User: How can an antibody hold a site where exposed arginines and lysines lie beside a small hydrophobic patch? Charged groups need partners or water, while nonpolar ones favor burial. The target is a YciI family protein from Brucellaceae, and the binder is an antibody Fv.

Target sequence: MIAFRFAVSDPRRTRARAQLHDAHKKHIADAPFEVLMSGPAFQEGSDATTAALLIANVATLAELDSFNLTDPYVKSGVYIKTWILEWKNSEILRII

Starting Fv: VH: EVQLVESGGGLIQPGGSLRLSCAASGFTFDDYDMSWVRQAPGKGLEWVSVIYIDGGTHYADSVKGRFTISRDNSKNTLYLQMSSLRAEDTAVYYCARYFKIGLDYWGQGTMVTVSS VL: DIQMTQSPFTLSASVGDRVTITCRASQSIFMLLNWYQQKPGKAPKLLIYAADDLHSGVPSRFSGSESGTDFTLTISSLQPEDFATYYCQQFSSHKGTFGQGTKVEIK

Advisor: Every structure and binding effect discussed here is a computed prediction, not an experimental finding. Numbering is sequential along each chain, and residues with no heavy-chain or light-chain label belong to the target.

Initially, the heavy chain faces Arg12, Arg13 and Arg15, while the light chain covers Val8, Pro11 and Ile80 and pairs with Lys81. Each variant is compared with the parent sequence, meaning the best design so far.

User: Light-chain Ser92 only grazes Pro11. Would the S92Y variant bind less well than the parent sequence?

Advisor: Yes, it is predicted to bind less well. No reliable bound arrangement emerges, so contacts cannot explain the loss. A tyrosine ring may simply be hard to accommodate here.

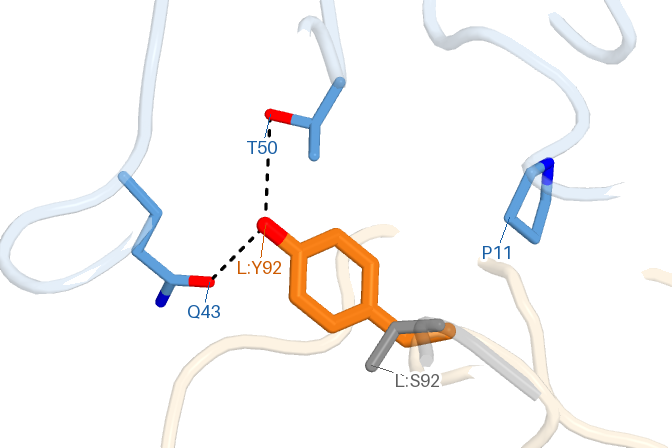
Light-chain S92Y, with the old side chain gray, the new one orange, and target Pro11, Gln43 and Thr50 blue. In every panel, a dashed line is a polar contact in that particular model; some don't hold up in repeat predictions, and the text doesn't count them.

User: Heavy-chain Asp54 lies against Arg15 and shares a backbone hydrogen bond with it. If D54Y were made, would binding suffer?

Advisor: Yes, predicted binding suffers, and the tyrosine's placement is uncertain. Removing a negative charge beside a cluster of arginines is a plausible cause.

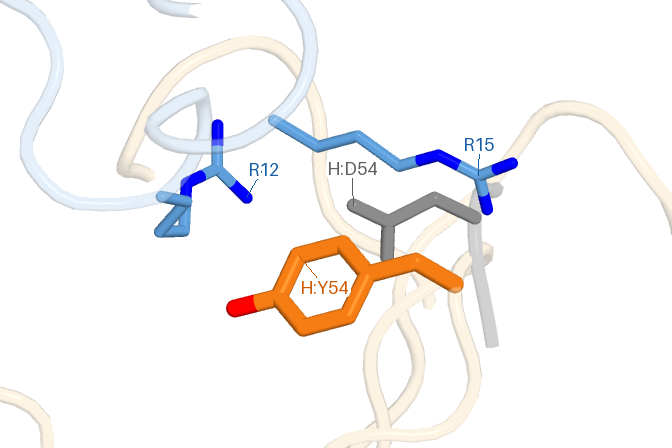
Heavy-chain D54Y with target Arg12 and Arg15.

User: Light-chain Phe30 contacts Phe6, Val8, Gln43, Thr50 and Ala51, while heavy-chain Ile53 has no stable partner. Does light-chain F30K, with heavy-chain I53P and D54V beside Arg15, weaken or strengthen the association?

Advisor: It weakens the modelled association, leaving no dependable geometry. The lost aromatic surface, the lost acid or proline's constraint on the backbone could each contribute.

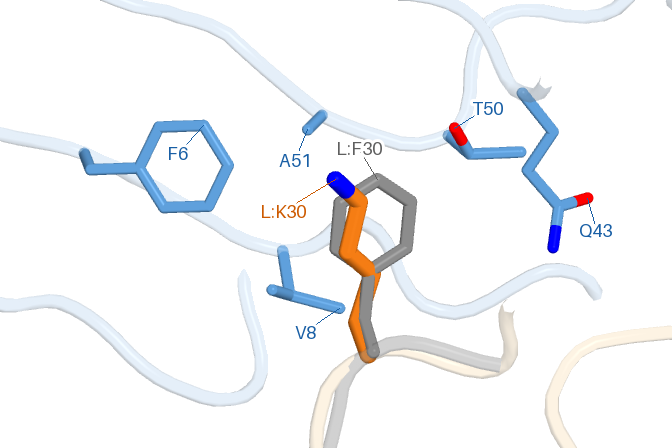
Light-chain F30K laid onto the earlier design's pose, with target Phe6, Val8, Gln43, Thr50 and Ala51.

User: Heavy-chain Asp33 forms salt bridges with Arg12 and Arg13, and light-chain Phe91 rests on Arg12. Heavy-chain D33P with light-chain F91W would impair recognition. True?

Advisor: True, recognition is predicted to be impaired. The new contacts are unresolved. Proline cannot replace a salt bridge and tryptophan needs more room, so either substitution might be responsible.

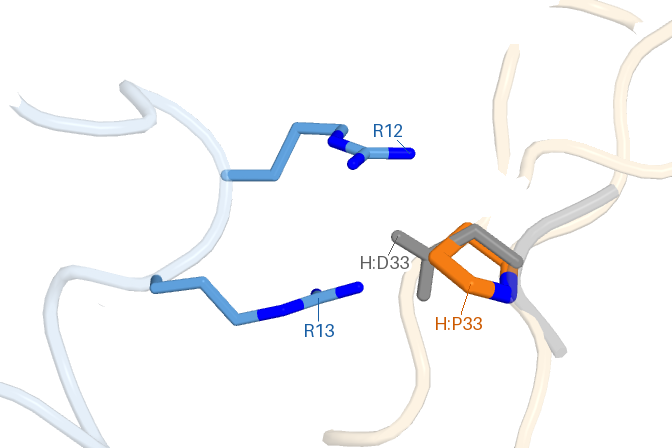
Heavy-chain D33P laid onto the earlier design's pose, with target Arg12 and Arg13.

User: Light-chain Leu32 sits against Val8, Pro11 and Ile80. Is it true that L32V would leave binding unaffected?

Advisor: Yes, predicted binding is essentially unaffected, and the parent sequence stays. The shorter valine makes no lasting contact, and light-chain Phe30 loses Gln43. Leucine's packing here apparently contributes little.

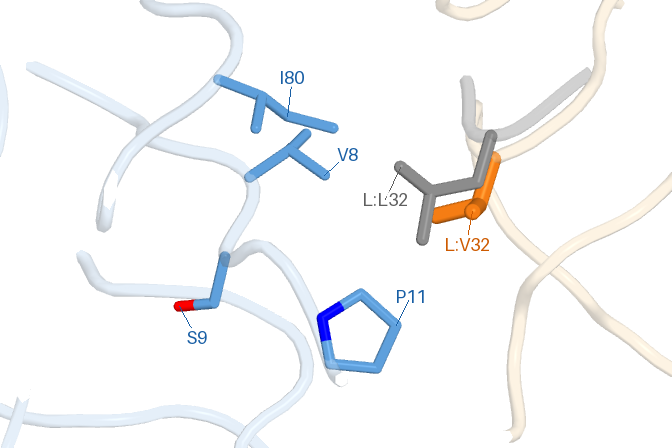
Light-chain L32V with target Val8, Ser9, Pro11 and Ile80.

User: Would heavy-chain D33S alone, replacing the partner of Arg12 and Arg13, bind less well than the parent sequence?

Advisor: Yes, weaker binding is expected, with no well-defined complex. Serine is small and polar but neutral, which suggests that the aspartate's charge matters.

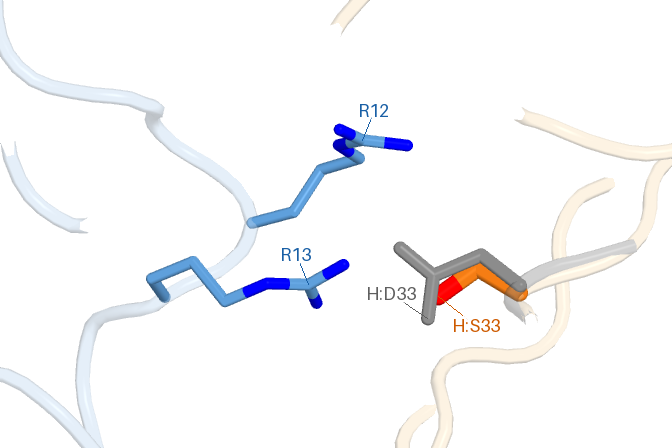
Heavy-chain D33S laid onto the earlier design's pose, with target Arg12 and Arg13.

User: Heavy-chain Lys100 has a backbone hydrogen bond with Arg12, and light-chain Ser92 brushes Pro11. If heavy-chain K100T and light-chain S92F were made, would binding suffer?

Advisor: Yes, computed binding suffers. The Fv cannot be placed reliably. A ring at light-chain position 92 may again be unwelcome, but the threonine's effect cannot be separated from it.

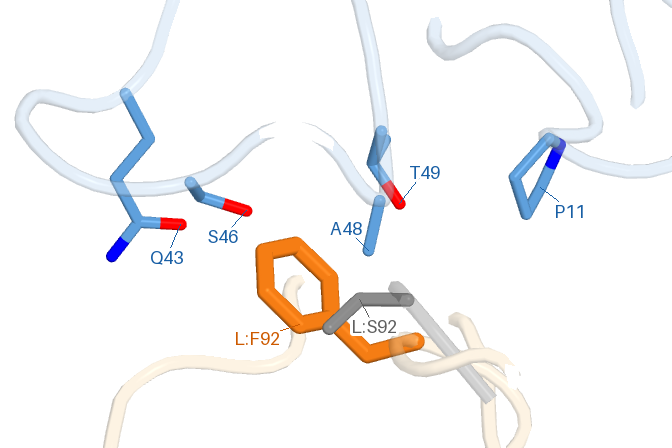
Light-chain S92F with target Pro11, Gln43, Ser46, Ala48 and Thr49.

User: Does light-chain L32Y, replacing the leucine on Val8, Pro11 and Ile80, weaken or strengthen the association?

Advisor: It strengthens the predicted association and becomes the parent sequence. Tyrosine keeps those contacts and adds hydrogen bonds to the backbone of Ser9 and Thr50. Light-chain Met31 now packs against Val8 and light-chain Asp53 against Lys81, although heavy-chain Asp33 loses its bridge to Arg12.

Since trimming leucine to valine makes little difference, the gain probably comes from tyrosine's reach: its ring covers the nonpolar patch while its hydroxyl finds backbone partners.

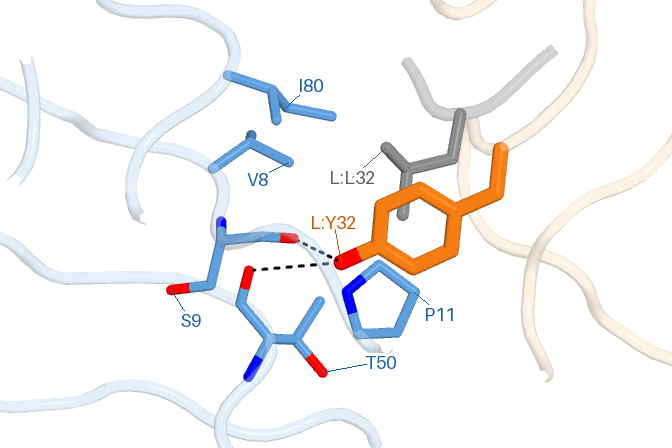
Light-chain L32Y with target Val8, Ser9, Pro11, Thr50 and Ile80.

User: Light-chain Asp53 forms a salt bridge with Lys81, and light-chain Ser92 still skims Pro11. Combining D53F and S92G would impair recognition. True?

Advisor: True, modelled recognition is impaired, with no trustworthy structure to inspect. Phenylalanine cannot pair with lysine's charge, and glycine may loosen its loop. Either could explain the loss.

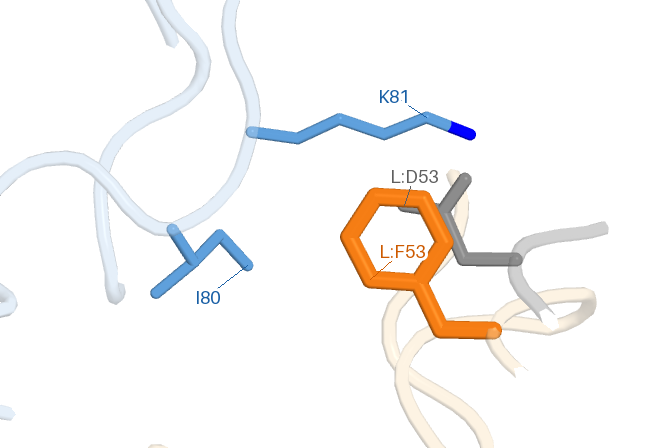
Light-chain D53F with target Ile80 and Lys81.

User: Light-chain Asp52 also pairs with Lys81. Is it true that D52E would leave binding unaffected?

Advisor: Yes, essentially unaffected in the prediction, so aspartate stays. Glutamate finds no consistent partner, and light-chain Phe30 loses Gln43. Neighboring light-chain Asp53 may be enough to satisfy the lysine.

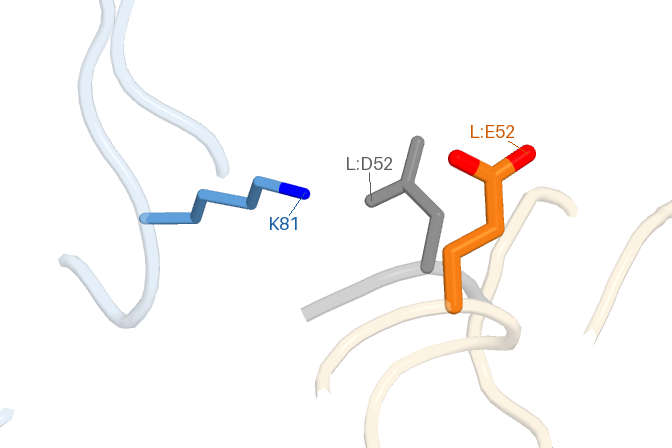
Light-chain D52E with target Lys81.

User: In the light chain, Phe30 touches target Val8, Gln43 and Thr50, Phe91 touches target Pro11 and Arg12, and framework Tyr49 has no regular target contact. Would a variant with F30R, Y49N and F91Y bind less well?

Advisor: No, it is predicted to bind about as well, and it is not carried forward. The Fv shifts. Light-chain Arg30 hardly reaches Gln43, light-chain Asn49 stays unengaged, and light-chain Tyr91 lies against Arg12 with a backbone hydrogen bond.

Light-chain Ser93 also bonds with Arg12, while heavy-chain Ile53 and Phe99 reach Ala16 and Gly77, respectively. Other packing against Arg12, Trp83 and Val8 disappears, so gains and losses may cancel.

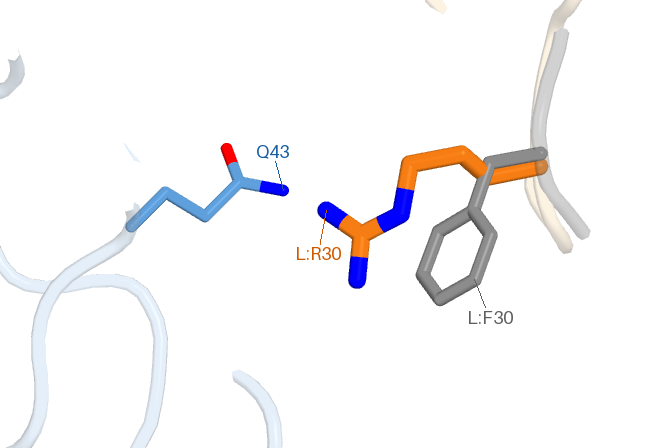
Light-chain F30R with target Gln43, the old binder laid onto the new pose.

User: Heavy-chain Ile53 now grazes Arg13, light-chain Met31 contacts Val8 and Trp83, and light-chain Phe91 covers Pro11 and Arg12. If heavy-chain I53N were made with light-chain M31L and F91G, would binding suffer?

Advisor: No, predicted binding actually improves, and all three enter the parent sequence. Heavy-chain Asn53 still only grazes Arg13, light-chain Leu31 keeps Val8, and light-chain Gly91 scarcely meets Pro11 and Arg12. Heavy-chain Lys100 gains a hydrogen bond to the backbone of Ile80.

The substituted residues' own contacts do not explain the gain. Removing bulk might let nearby loops settle, but no single substitution can take the credit.

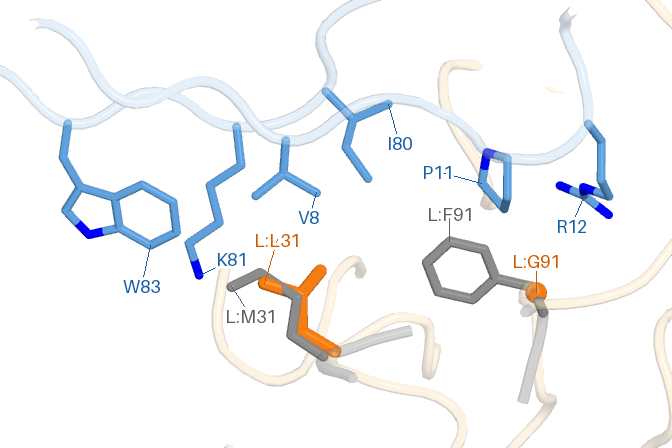
Light-chain M31L and F91G with target Val8, Pro11, Arg12, Ile80, Lys81 and Trp83.

User: Heavy-chain Asp54 now forms a salt bridge with Arg15, and light-chain Leu31 rests on Val8. Does heavy-chain D54L with light-chain L31A weaken or strengthen the association?

Advisor: It greatly weakens the computed association, and no convincing complex remains. Leucine cannot balance arginine's charge, and alanine may be too short to reach Val8, so both chains could be losing their hold.

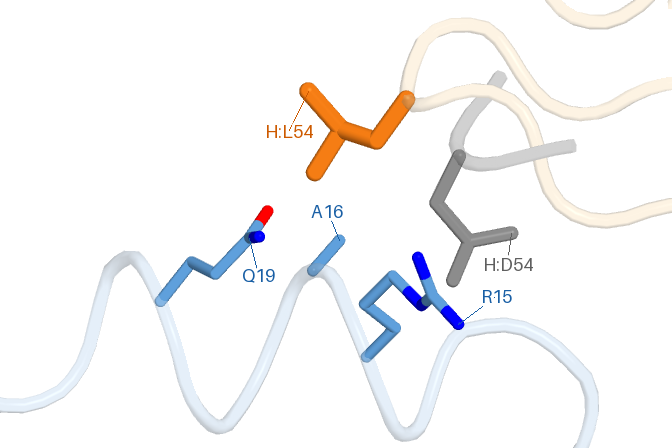
Heavy-chain D54L with target Arg15, Ala16 and Gln19.

User: Heavy-chain Ile101 lies against Asp10 and Ile80 and has a backbone hydrogen bond with Arg12. I101W would impair recognition. True?

Advisor: True, predicted recognition is severely impaired. The bound geometry is uncertain, but the large, rigid indole probably does not fit the space between Asp10 and Ile80.

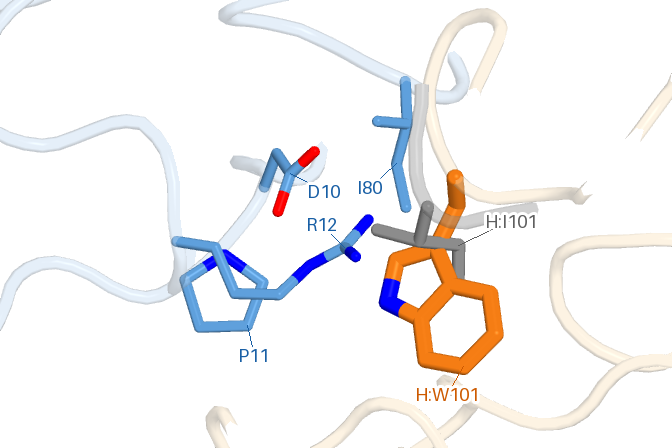
Heavy-chain I101W with target Asp10, Pro11, Arg12 and Ile80.

User: Is it true that heavy-chain I101N, replacing the same isoleucine beside Asp10 and Ile80, would leave binding unaffected?

Advisor: No, predicted binding rises sharply, giving a new parent sequence. Asparagine retains isoleucine's contacts and adds a hydrogen bond to Asp10. Heavy-chain Asp31 gains a backbone hydrogen bond with Arg13, while heavy-chain Lys100 loses its bond to Ile80.

Covering a carboxylate with hydrocarbon displaces water and offers nothing in its place. Asparagine likely does better because it brings a hydrogen-bond donor at a similar size.

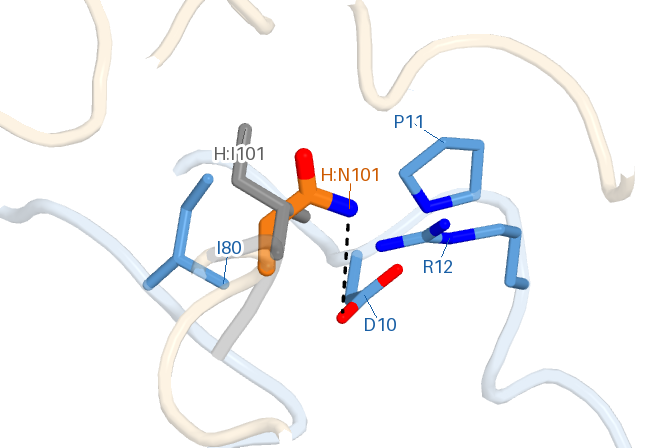
Heavy-chain I101N with target Asp10, Pro11, Arg12 and Ile80.

User: Heavy-chain Asp54 both touches Arg15 and pairs with its charge. Would the D54E variant bind less well than the parent sequence?

Advisor: No, it is expected to bind about as well, and the parent sequence is unchanged. Glutamate lies against Arg15 without the salt bridge. Keeping a negative charge nearby may suffice.

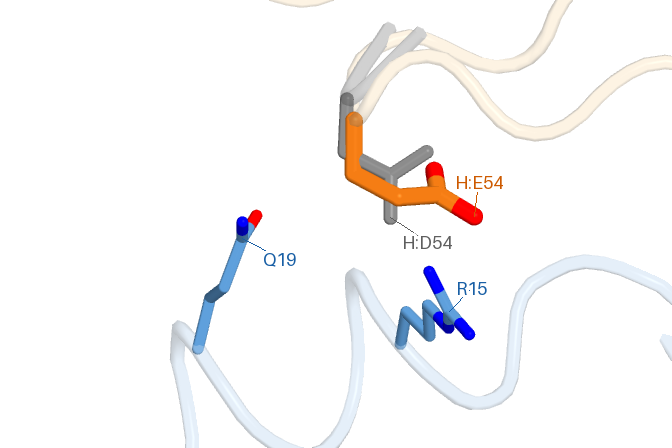
Heavy-chain D54E with target Arg15 and Gln19.

User: Heavy-chain Gly56 has no persistent target contact. If G56R were made together with heavy-chain D54E beside Arg15, would binding suffer?

Advisor: No, modelled binding improves, and both join the parent sequence. Heavy-chain Arg56 donates a hydrogen bond to the backbone of Arg12 and lies against Arg15 despite their like charges. Heavy-chain Glu54 now forms a salt bridge with Arg15.

Because D54E alone is neutral, the gain appears to need the arginine, possibly with glutamate offsetting the repulsion. G56R alone is untested.

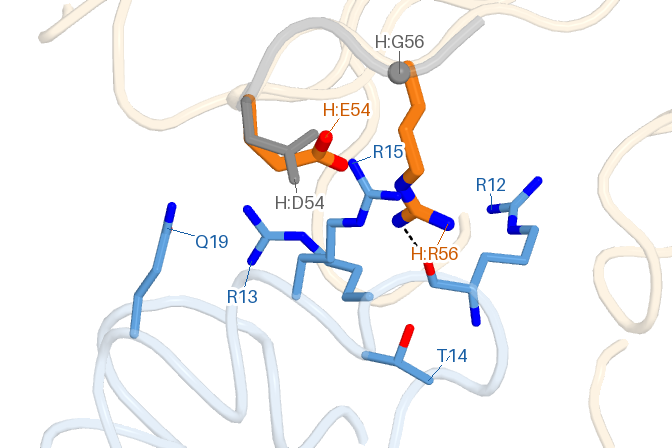
Heavy-chain D54E and G56R with target Arg12, Arg13, Thr14, Arg15 and Gln19.

User: Heavy-chain Asn101 bonds to Asp10, light-chain Tyr32 covers the hydrophobic patch and bonds to Ser9, and heavy-chain His58 has no steady partner. Does heavy-chain H58Y plus N101I, with light-chain Y32L, weaken or strengthen the association?

Advisor: It weakens the predicted association greatly. Heavy-chain Tyr58 stays unengaged, heavy-chain Ile101 lacks the bond to Asp10, and light-chain Leu32 touches only Pro11. The heavy chain also loses contacts with Arg13 and its bridge to Arg15, while new contacts form with Ile80, Gln43 and Phe6. Undoing two individually favorable substitutions is the likely cause, though a share for H58Y cannot be excluded.

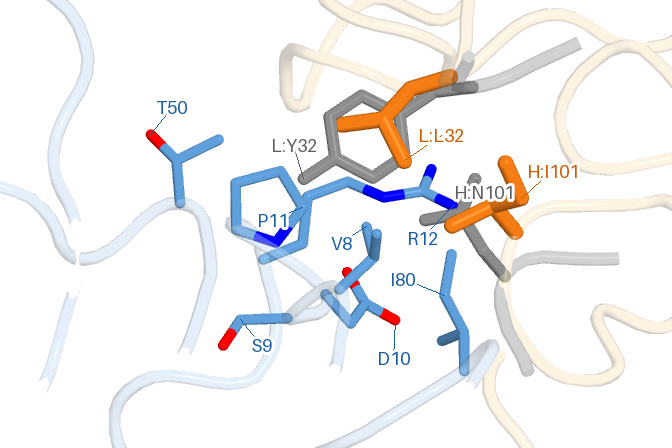
Light-chain Y32L and heavy-chain N101I with target Val8, Ser9, Asp10, Pro11, Arg12, Thr50 and Ile80.

User: Which design is best overall?

Advisor: It carries heavy-chain I53N, D54E, G56R and I101N with light-chain M31L, L32Y and F91G. It is predicted to bind far better than the starting Fv, with a confidently modelled interface.

Final sequence: VH: EVQLVESGGGLIQPGGSLRLSCAASGFTFDDYDMSWVRQAPGKGLEWVSVIYNEGRTHYADSVKGRFTISRDNSKNTLYLQMSSLRAEDTAVYYCARYFKNGLDYWGQGTMVTVSS VL: DIQMTQSPFTLSASVGDRVTITCRASQSIFLYLNWYQQKPGKAPKLLIYAADDLHSGVPSRFSGSESGTDFTLTISSLQPEDFATYYCQQGSSHKGTFGQGTKVEIK

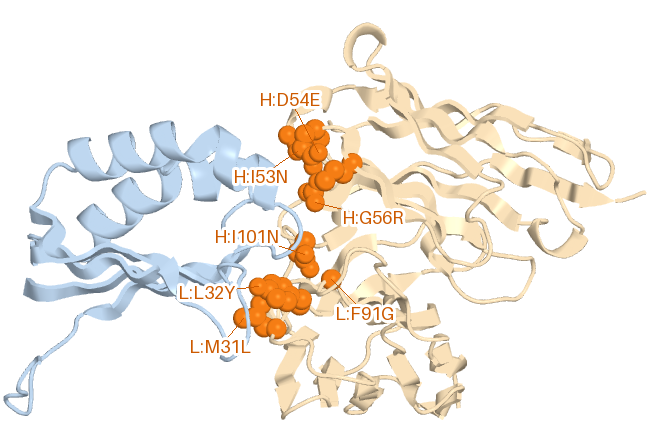
The whole final complex, with the target pale blue, the binder pale orange, and side chains that differ from the start as orange spheres.

User: What does this target want from a binder?

Advisor: The predictions favor side chains that pack and hydrogen-bond at once. The clearest are light-chain Tyr32, covering Val8, Pro11 and Ile80 while bonding to the Ser9 backbone, and heavy-chain Asn101, a compact donor for Asp10.

They also favor acids facing the basic residues: heavy-chain Asp33 at Arg13, aspartate or glutamate at heavy-chain position 54 beside Arg15, and light-chain Asp52 and Asp53 at Lys81, although the bridge from light-chain position 52 seems dispensable. Heavy-chain Arg56, alongside heavy-chain Glu54, suggests that a positive charge can fit when it has a backbone partner and an acid nearby. Light-chain Phe30 and Leu31 complete the cover over Val8.

The predictions argue against removing the acids at heavy-chain positions 33 and 54, placing tryptophan at heavy-chain position 101, or putting an aromatic ring at light-chain position 92, where no variant tried matches the one with serine.